A binder to this site on the bacterial ribosomal subunit interface protein has to cover a largely helical surface of mixed chemistry. Lysines crowd one side, aspartates run along a neighboring helix, and small nonpolar patches lie between them, so a charge that suits one partner can easily land beside a like charge.

The target sequence: MDIRIQSLKFDADTKLITFIEKKLAKLPKYYDEIRSIEVNLSLLPDFENKKVQFKIFIPGNDLVVERHSSRFEDAVIDCISVLKDLLVKVKEKKREI

The starting antibody Fv: VH: DVQLQESGPGLVKPSQSLSLTCTVTGYSITRHGTFNWIRQFPGNKLEWMGYINYVGITIYNPSLKSRISITRDTSKNQFFLQLNSVTTEDTATYYCAIITSFGGYWGQGTLVTVSA VL: DIVLTQSPTIMSVSPGEKVTLTCSASSSVDSYDFYWYQQKPGSSPKVWIYSASNLASGVPARFSGSGSGTSYSLTISSMEAEDAASYFCLQGDDRPYTFGGGTKLELK

A model of the two together, with the target as the first chain:
């Protein structure tokens, strides 16, 4: 499982990168066929301007979730919560077959 | 100051549907977290029934999946439980709850009795 | 399903004594998604500890939480009468979410 974390026009804090990596390392627990994960960190021009986008590449599906918040960590947590639910839905459909 | 308030009928007849509303103040149901229904049986056992998340995806306990529906109205900041085909075994105190990685909030609960 | 086991079902403790409540999971739980709840008779459960070790707002400093993987604990450094309640663990890591059976903590 390849993980790629990118930040646009700024240098992401090492603590933030480590936080994201820890959360992503646990996603295979929910679905074991994740091929790669792409994380894009960016800054918006307005309030609550920390944006995070996750792209999850799995066989037959690409999952994309994004949020913005006043803090990257909060946006990451919001994205991870949805990714877990999406992966649970993918796993449930696979088991019905 | 986050508050959750359950509302709905306290008595339901067998084979009918149980319908509850959770009204949330001080917390947006579209912000983050999961918006859960949890019940506590006589004898204090807790059972997670399911949730609707902040983007509207529902996840249900497999033990209930054929009978349960959770929906929301984001304009009223409310989410709802419907449990179909109830029996006396569905008699419990029903709670709505917000669960987040930073904590959580529970309503006071409402007793629903299923009796002829 | 992840089964959470709390034992014993009832624990009696003298005032001032150290209390340790345990919760064992049938498989590994992300500590970030592990919770303790306190419930007094006639009241709803209240979040007591979140993310395994963080005290919820208003929880006295004599409480602490620890653990990871399959083993978690809640500790009261010195038992007080107001701490008598039932304590439940919850995992929110895997679906379905599951609760432990609870431990009723009583004052001797």
């Amino acid at each position: 499982m390849d993980i790629r974390i990118q930040s646009l026009k700024f240098d992401a804090d090492t603590k933030l990168i480590t936080f994201i990596e820890k959360k992503l390392a646990k996603l295979p627990k929910y679905y074991d066929e994740i091929r790669s994960i792409e994380v894009n960190l960016s800054l918006l021009p307005d309030f609550e301007n920390k944006k995070v986008q996750f792209k999850i590449f799995i066989p037959g599906n690409d999952l994309v979730v994004e949020r913005h918040s006043s803090r990257f960590e909060d946006a990451v947590i919001d994205c991870i919560s949805v990714l877990k639910d999406l992966l649970v839905k993918v796993k449930e459909k696979k088991r019905e077959i | 100051d986050v508050q959750l308030q359950e509302s709905g009928p306290g008595l339901v007849k067998p084979s009918q549907s149980l319908s509850l509303t959770c009204t949330v103040t001080g917390y947006s149901i579209t912000r983050h977290g999961t918006f859960n229904w949890i019940r506590q049986f006589p004898g204090n056992k807790l059972e997670w029934m399911g949730y609707i998340n902040y983007v509207g995806i529902t996840i249900y306990n497999p033990s209930l999946k054929s009978r349960i529906s959770i929906t929301r109205d984001t304009s009223k900041n409310q989410f709802f439980l419907q449990l179909n085909s109830v029996t006396t075994e569905d008699t419990a105190t029903y709670y709505c709850a917000i669960i987040t990685s930073f904590g959580g909030y529970w309503g006071q609960g409402t007793l629903v009795t299923v009796s002829a | 399903d992840i089964v959470l086991t709390q034992s014993p079902t009832i624990m009696s403790v003298s005032p001032g004594e150290k209390v340790t409540l345990t919760c064992s999971a049938s498989s590994s739980v992300d500590s970030y998604d592990f919770y303790w709840y306190q419930q007094k008779p006639g009241s709803s459960p209240k979040v007591w500890i979140y993310s395994a070790s963080n005290l919820a707002s208003g929880v006295p400093a004599r409480f602490s939480g620890s653990g990871s993987g399959t083993s978690y604990s809640l500790t009261i450094s010195s038992m007080e009468a107001e701490d008598a309640a039932s304590y439940f663990c919850l995992q929110g890591d895997d679906r379905p979410y599951t609760f432990g059976g609870g431990t009723k903590l009583e004052l001797k």

Every structure and outcome here is computed, with binding judged from predicted complexes and never measured. Numbering runs sequentially along each chain, without an antibody numbering scheme. Binder residues carry HC or LC for the heavy or light chain, and unprefixed residues are the target's. Each mutant is compared with its parent, the best design so far.

At the start, HC CDR-H2 lies along the helix bearing Asp78, Val82, Asp85 and Lys89, while the LC loops face Lys23, Lys26, Lys29 and Lys84.

## LC Y32T

With LC Y32T in CDR-L1, the mutant ranks better and becomes the parent. The tyrosine lies against Phe19, Lys23 and Ile77, whereas the threonine hydrogen-bonds to Lys23. LC Asp30 loses its packing against Lys26, but the LC Asp93 backbone gains a hydrogen bond to Lys84, and LC Asp94 gains one to Tyr30. The smaller side chain may let the LC loops settle differently.

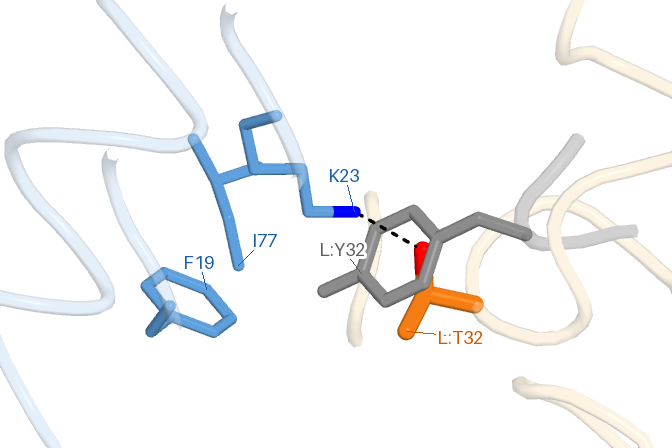
LC Y32T beside Phe19, Lys23 and Ile77, with the old side chain gray, the new one orange and target residues blue. In every panel, a dashed line is a polar contact in that particular model; a bond that most other predictions lack is treated as absent in the text.

## LC R95Y

LC R95Y, in CDR-L3, ranks far worse. The arginine forms a salt bridge with Asp85, despite sitting close to Lys84. Tyrosine removes that repulsion, hydrogen-bonds to Asp85 and touches Tyr30, Lys84 and Val88, but LC Asp93 trades its bonds to Lys84 for a salt bridge with Lys29. The added packing apparently cannot replace the arginine's ion pair and the arrangement around it.

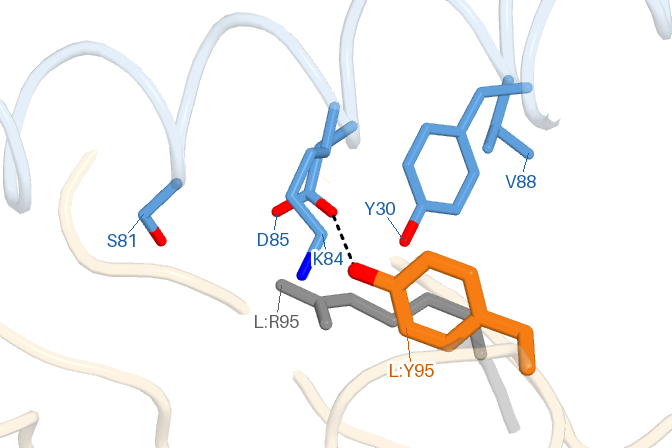
LC R95Y with Tyr30, Ser81, Lys84, Asp85 and Val88.

## HC V55A

Trimming CDR-H2 with HC V55A gives a mutant predicted to bind more weakly. Valine rests against Val82, while alanine makes no lasting target contact. The HC Arg31 backbone bond to Arg67 and the HC Lys65 salt bridge with Glu92 also go, suggesting that this small nonpolar contact helps seat the parent's HC.

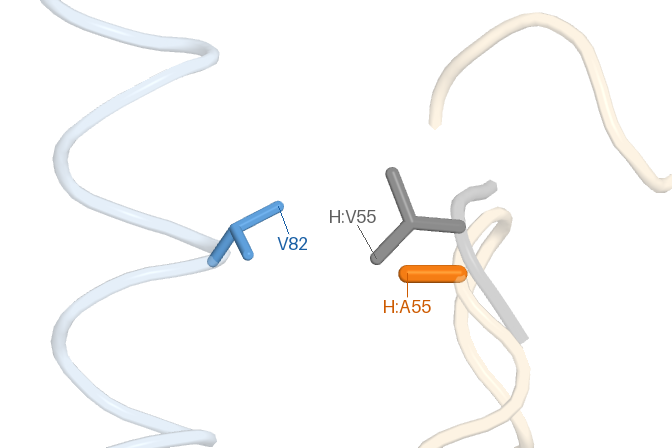
HC V55A next to Val82.

## HC Y51R and HC N53H

Together, the CDR-H2 edits HC Y51R and HC N53H rank much lower. Both original residues hydrogen-bond to Asp85. The arginine now makes a salt bridge there, and the histidine bonds to Ser81 while touching Val82 and Asp85. Elsewhere, HC Tyr54 loses its bond to the Asp78 backbone and LC Asp93 its salt bridge with Lys84. Crowding around Asp85 is plausible, but neither edit can be blamed alone.

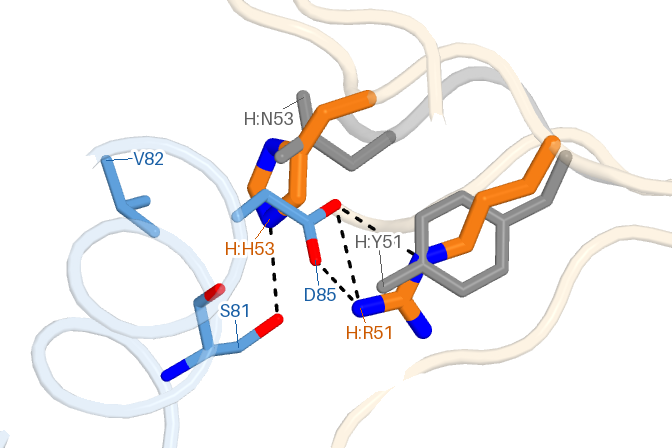
HC Y51R and HC N53H with Ser81, Val82 and Asp85.

## HC Y51L

HC Y51L ranks lower than the parent. Tyrosine both leans on Asp85 and hydrogen-bonds to it; leucine, shorter and without a donor, only grazes it. LC Asp93 gains a bond to Tyr30, but the tyrosine's reach and hydroxyl seem to matter more.

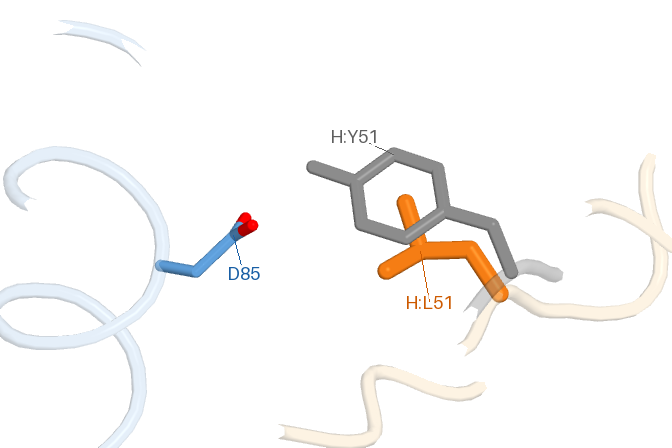
HC Y51L beside Asp85.

## HC I57Y and HC F102P

Pairing HC I57Y in CDR-H2 with HC F102P in CDR-H3 ranks far worse. In the parent, the isoleucine fits against Asp85, Leu86 and Lys89, and the phenylalanine against Asp74. The mutant cannot be placed reliably on the target, so its contacts are unknown. A ring may be too bulky for the first site, or proline may distort the loop at the second.

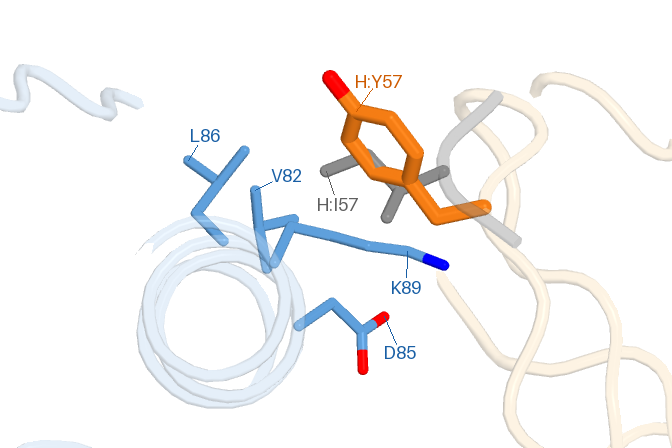
HC I57Y with Val82, Asp85, Leu86 and Lys89.

## HC Y54E and LC D30H

The mutant carrying HC Y54E in CDR-H2 and LC D30H in CDR-L1 is predicted to bind more tightly, and both edits pass into the parent. The tyrosine lies across Arg67, Asp78 and Val82; glutamate keeps the Val82 contact and pairs its charge with Arg67. The histidine rests against Lys23, whose salt bridge passes from LC Asp30 to LC Asp33. LC Thr32 now reaches Phe19 and Ile77, while HC Val55 leaves Val82 and HC Phe102 leaves Asp74. The Arg67 pairing is an appealing explanation, but the credit cannot be divided.

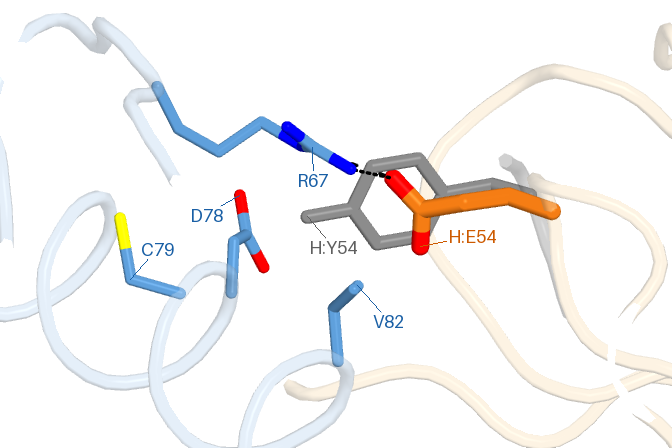
HC Y54E with Arg67, Asp78, Cys79 and Val82.

## LC D94S

A single CDR-L3 edit, LC D94S, drops the ranking sharply. The aspartate bridges Lys26 and Lys29, and with serine the predicted complex becomes too uncertain to read. A short, neutral hydroxyl is probably a poor substitute for a carboxylate among these lysines.

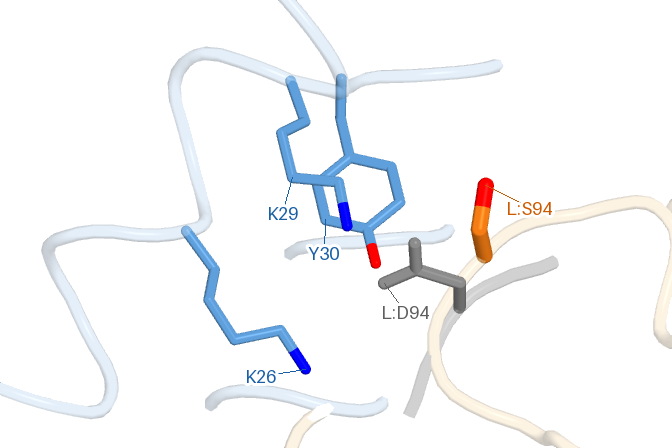
LC D94S with Lys26, Lys29 and Tyr30.

## HC S101V and LC D93E

HC S101V in CDR-H3, combined with LC D93E in CDR-L3, ranks much worse. The serine touches Ile77, and the aspartate pairs with Lys26 and Lys84 while its backbone bonds to Tyr30 and Lys84. No dependable binding mode emerges for the mutant. Glutamate's extra length might upset that network even with the charge intact, though the valine could equally be responsible.

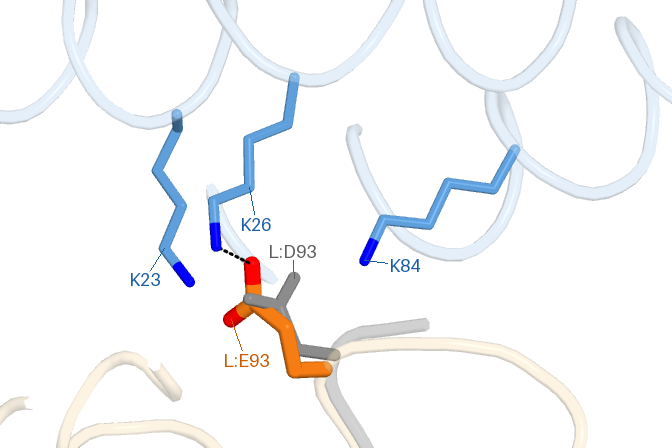
LC D93E with Lys23, Lys26 and Lys84.

## LC R95K

The mutant with LC R95K ranks far lower. The arginine's salt bridge with Asp85 gives way to a complex with no trustworthy orientation. Since both lysine and tyrosine fare badly here, the position seems to need arginine's reach and flat, charged guanidinium group, beyond positive charge alone.

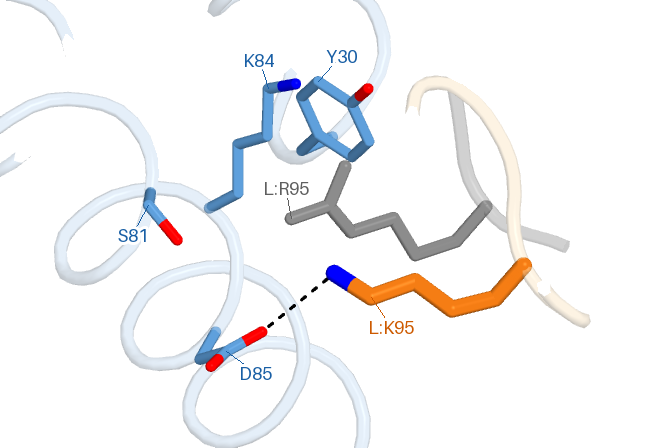
LC R95K with Tyr30, Ser81, Lys84 and Asp85.

## LC D33W

LC D33W, in CDR-L1, is predicted to bind much more weakly. Tryptophan spreads over Lys23, Ile77, Ile80 and Lys84, but gives up the aspartate's salt bridge with Lys23, and LC Thr32 loses touch with Phe19. Between these lysines, charge appears to be worth more than nonpolar bulk.

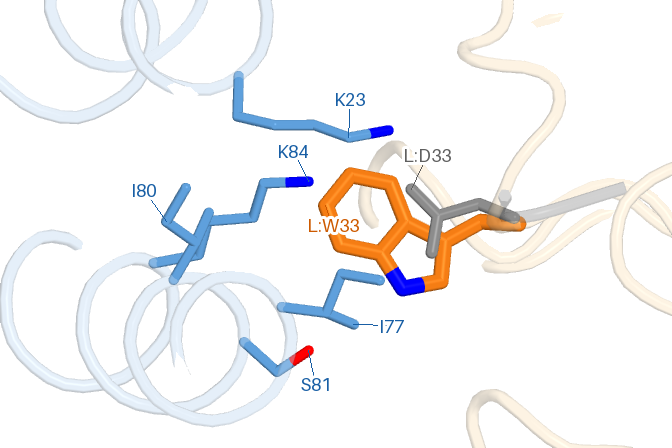
LC D33W with Lys23, Ile77, Ile80, Ser81 and Lys84.

## HC S101R

HC S101R ranks higher and is carried forward. Serine only touches Ile77. Arginine keeps that contact, forms salt bridges with Asp74 and Asp78, and hydrogen-bonds to Ser69 on a nearby strand. Its long stem and charged tip suit a nonpolar spot flanked by acids, which likely explains the gain.

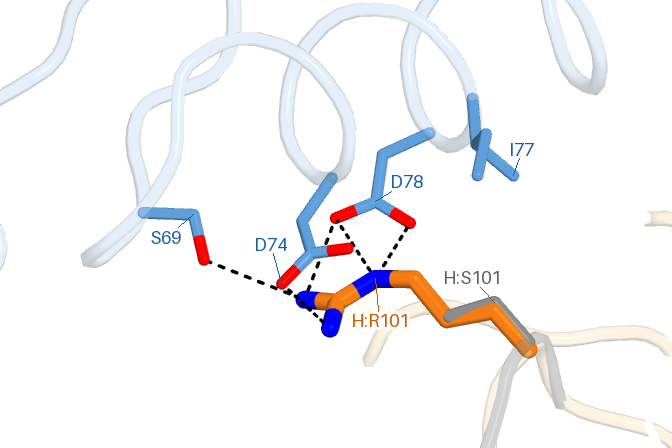
HC S101R with Ser69, Asp74, Ile77 and Asp78.

## HC H32K

HC H32K in CDR-H1 leaves the ranking about the same, so the parent stands. Histidine rests against Asp78; lysine adds a salt bridge there and a bond to the His68 backbone. With HC Arg101 already paired to Asp78, another cation may have little to offer.

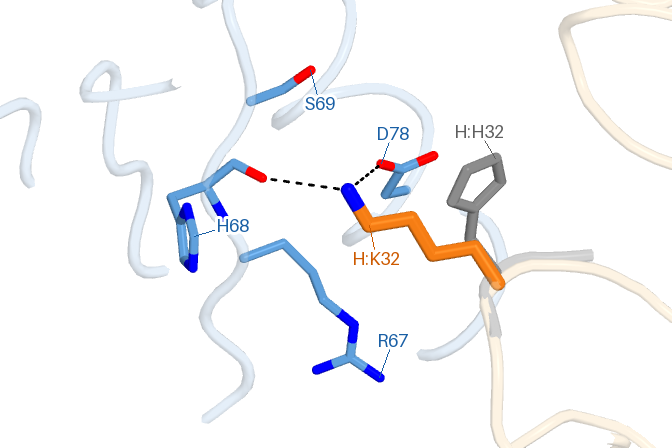
HC H32K with Arg67, His68, Ser69 and Asp78.

## HC H32N

With HC H32N, predicted binding is essentially unchanged, and the histidine stays. Asparagine preserves the packing against Asp78 and hydrogen-bonds to both Arg67 and Asp78. As with lysine, the new polar contacts may simply replace bonds to water.

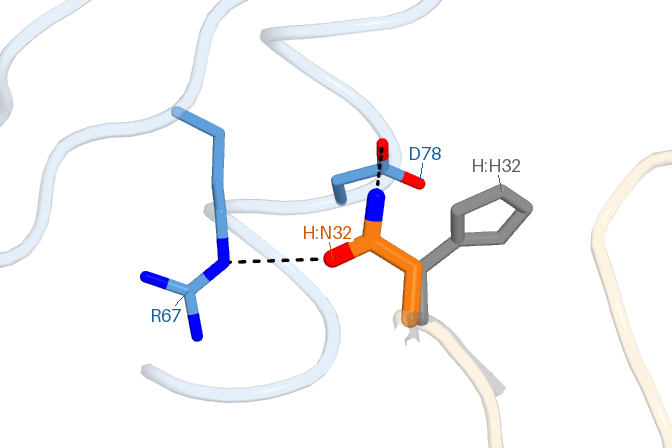
HC H32N with Arg67 and Asp78.

## LC S28W and LC D33E

The CDR-L1 pair LC S28W and LC D33E ranks level with the parent and is not kept. Tryptophan retains the serine's backbone bond to Lys26 and adds packing against Lys22 and Lys26. Glutamate maintains the aspartate's salt bridge with Lys23. Either acid thus seems acceptable, although opposing effects of the edits could cancel.

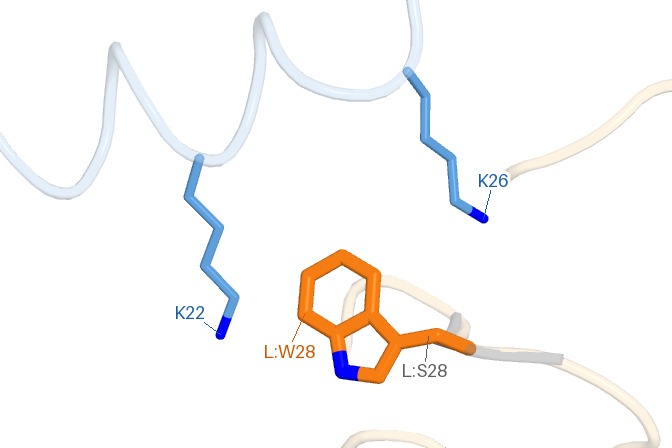
LC S28W with Lys22 and Lys26.

## LC S28G

LC S28G makes no appreciable difference to the ranking, and the parent is retained. Glycine makes the same backbone bond to Lys26 as serine and tryptophan do, which suggests that the side chain matters little.

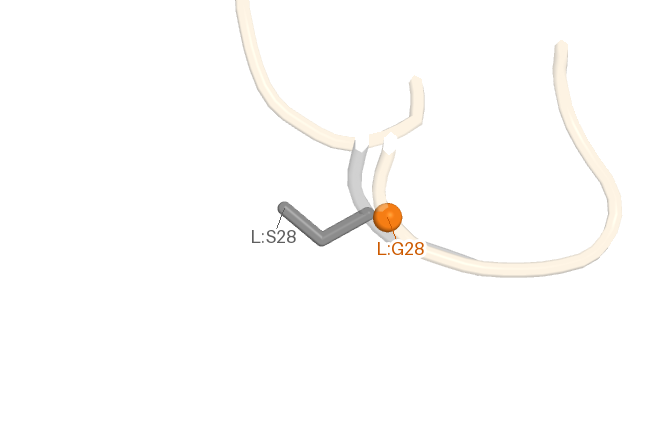
LC S28G, with no target residue close enough to be drawn.

## LC H30R and LC D94Y

Combining LC H30R with LC D94Y ranks far worse. In the parent, the histidine lies along Lys22, Lys23 and Lys26 and bonds to the Lys22 backbone, while the aspartate pairs with Lys26 and Lys29. The mutant's placement is unreliable. Adding a cation and removing an acid could both hurt beside these lysines, and LC D94S shows that losing the acid may be enough.

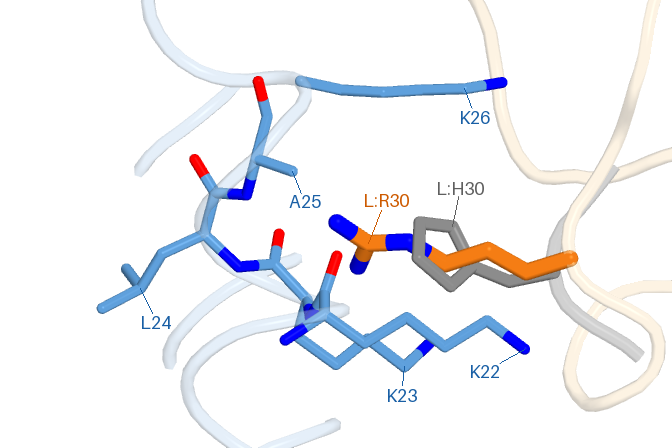
LC H30R laid onto the parent's pose, with Lys22, Lys23, Leu24, Ala25 and Lys26.

## What the target asks of a binder

The best design carries LC Y32T, LC D30H, HC Y54E and HC S101R. It ranks far better than the start, and its interface is predicted with confidence.

Its sequence: VH: DVQLQESGPGLVKPSQSLSLTCTVTGYSITRHGTFNWIRQFPGNKLEWMGYINEVGITIYNPSLKSRISITRDTSKNQFFLQLNSVTTEDTATYYCAIITRFGGYWGQGTLVTVSA VL: DIVLTQSPTIMSVSPGEKVTLTCSASSSVHSTDFYWYQQKPGSSPKVWIYSASNLASGVPARFSGSGSGTSYSLTISSMEAEDAASYFCLQGDDRPYTFGGGTKLELK

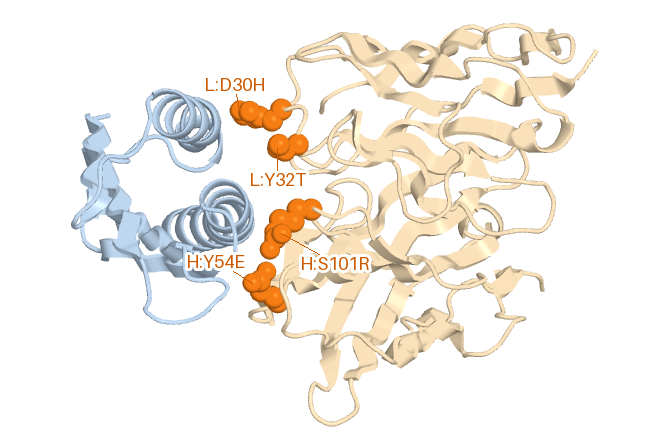
The final complex, with the target pale blue, the binder pale orange and side chains that differ from the start as orange spheres.

The predictions favor charges matched patch by patch. The lysine-rich side wants acids at LC 33 and LC 94, with LC Asp93 joining Lys26 to Lys84 and a small threonine at LC 32. The aspartates favor arginine, at HC 101 for Asp74 and Asp78 and at LC 95 for Asp85, which also takes hydrogen bonds from HC Tyr51 and HC Asn53. HC Ile57 and HC Ile59 supply nonpolar cover along that helix. HC Glu54 opposite Arg67 and LC His30 along the lysines are supported only as a pair, while HC 32 and LC 28 tolerate the alternatives tried.

The same predictions argue against trading the salt bridges at LC 33 and LC 95 for aromatic bulk, neutralizing LC Asp94, treating lysine as a stand-in for LC Arg95, or shortening HC Tyr51 or HC Val55. Extra contacts alone do not reliably raise the ranking here.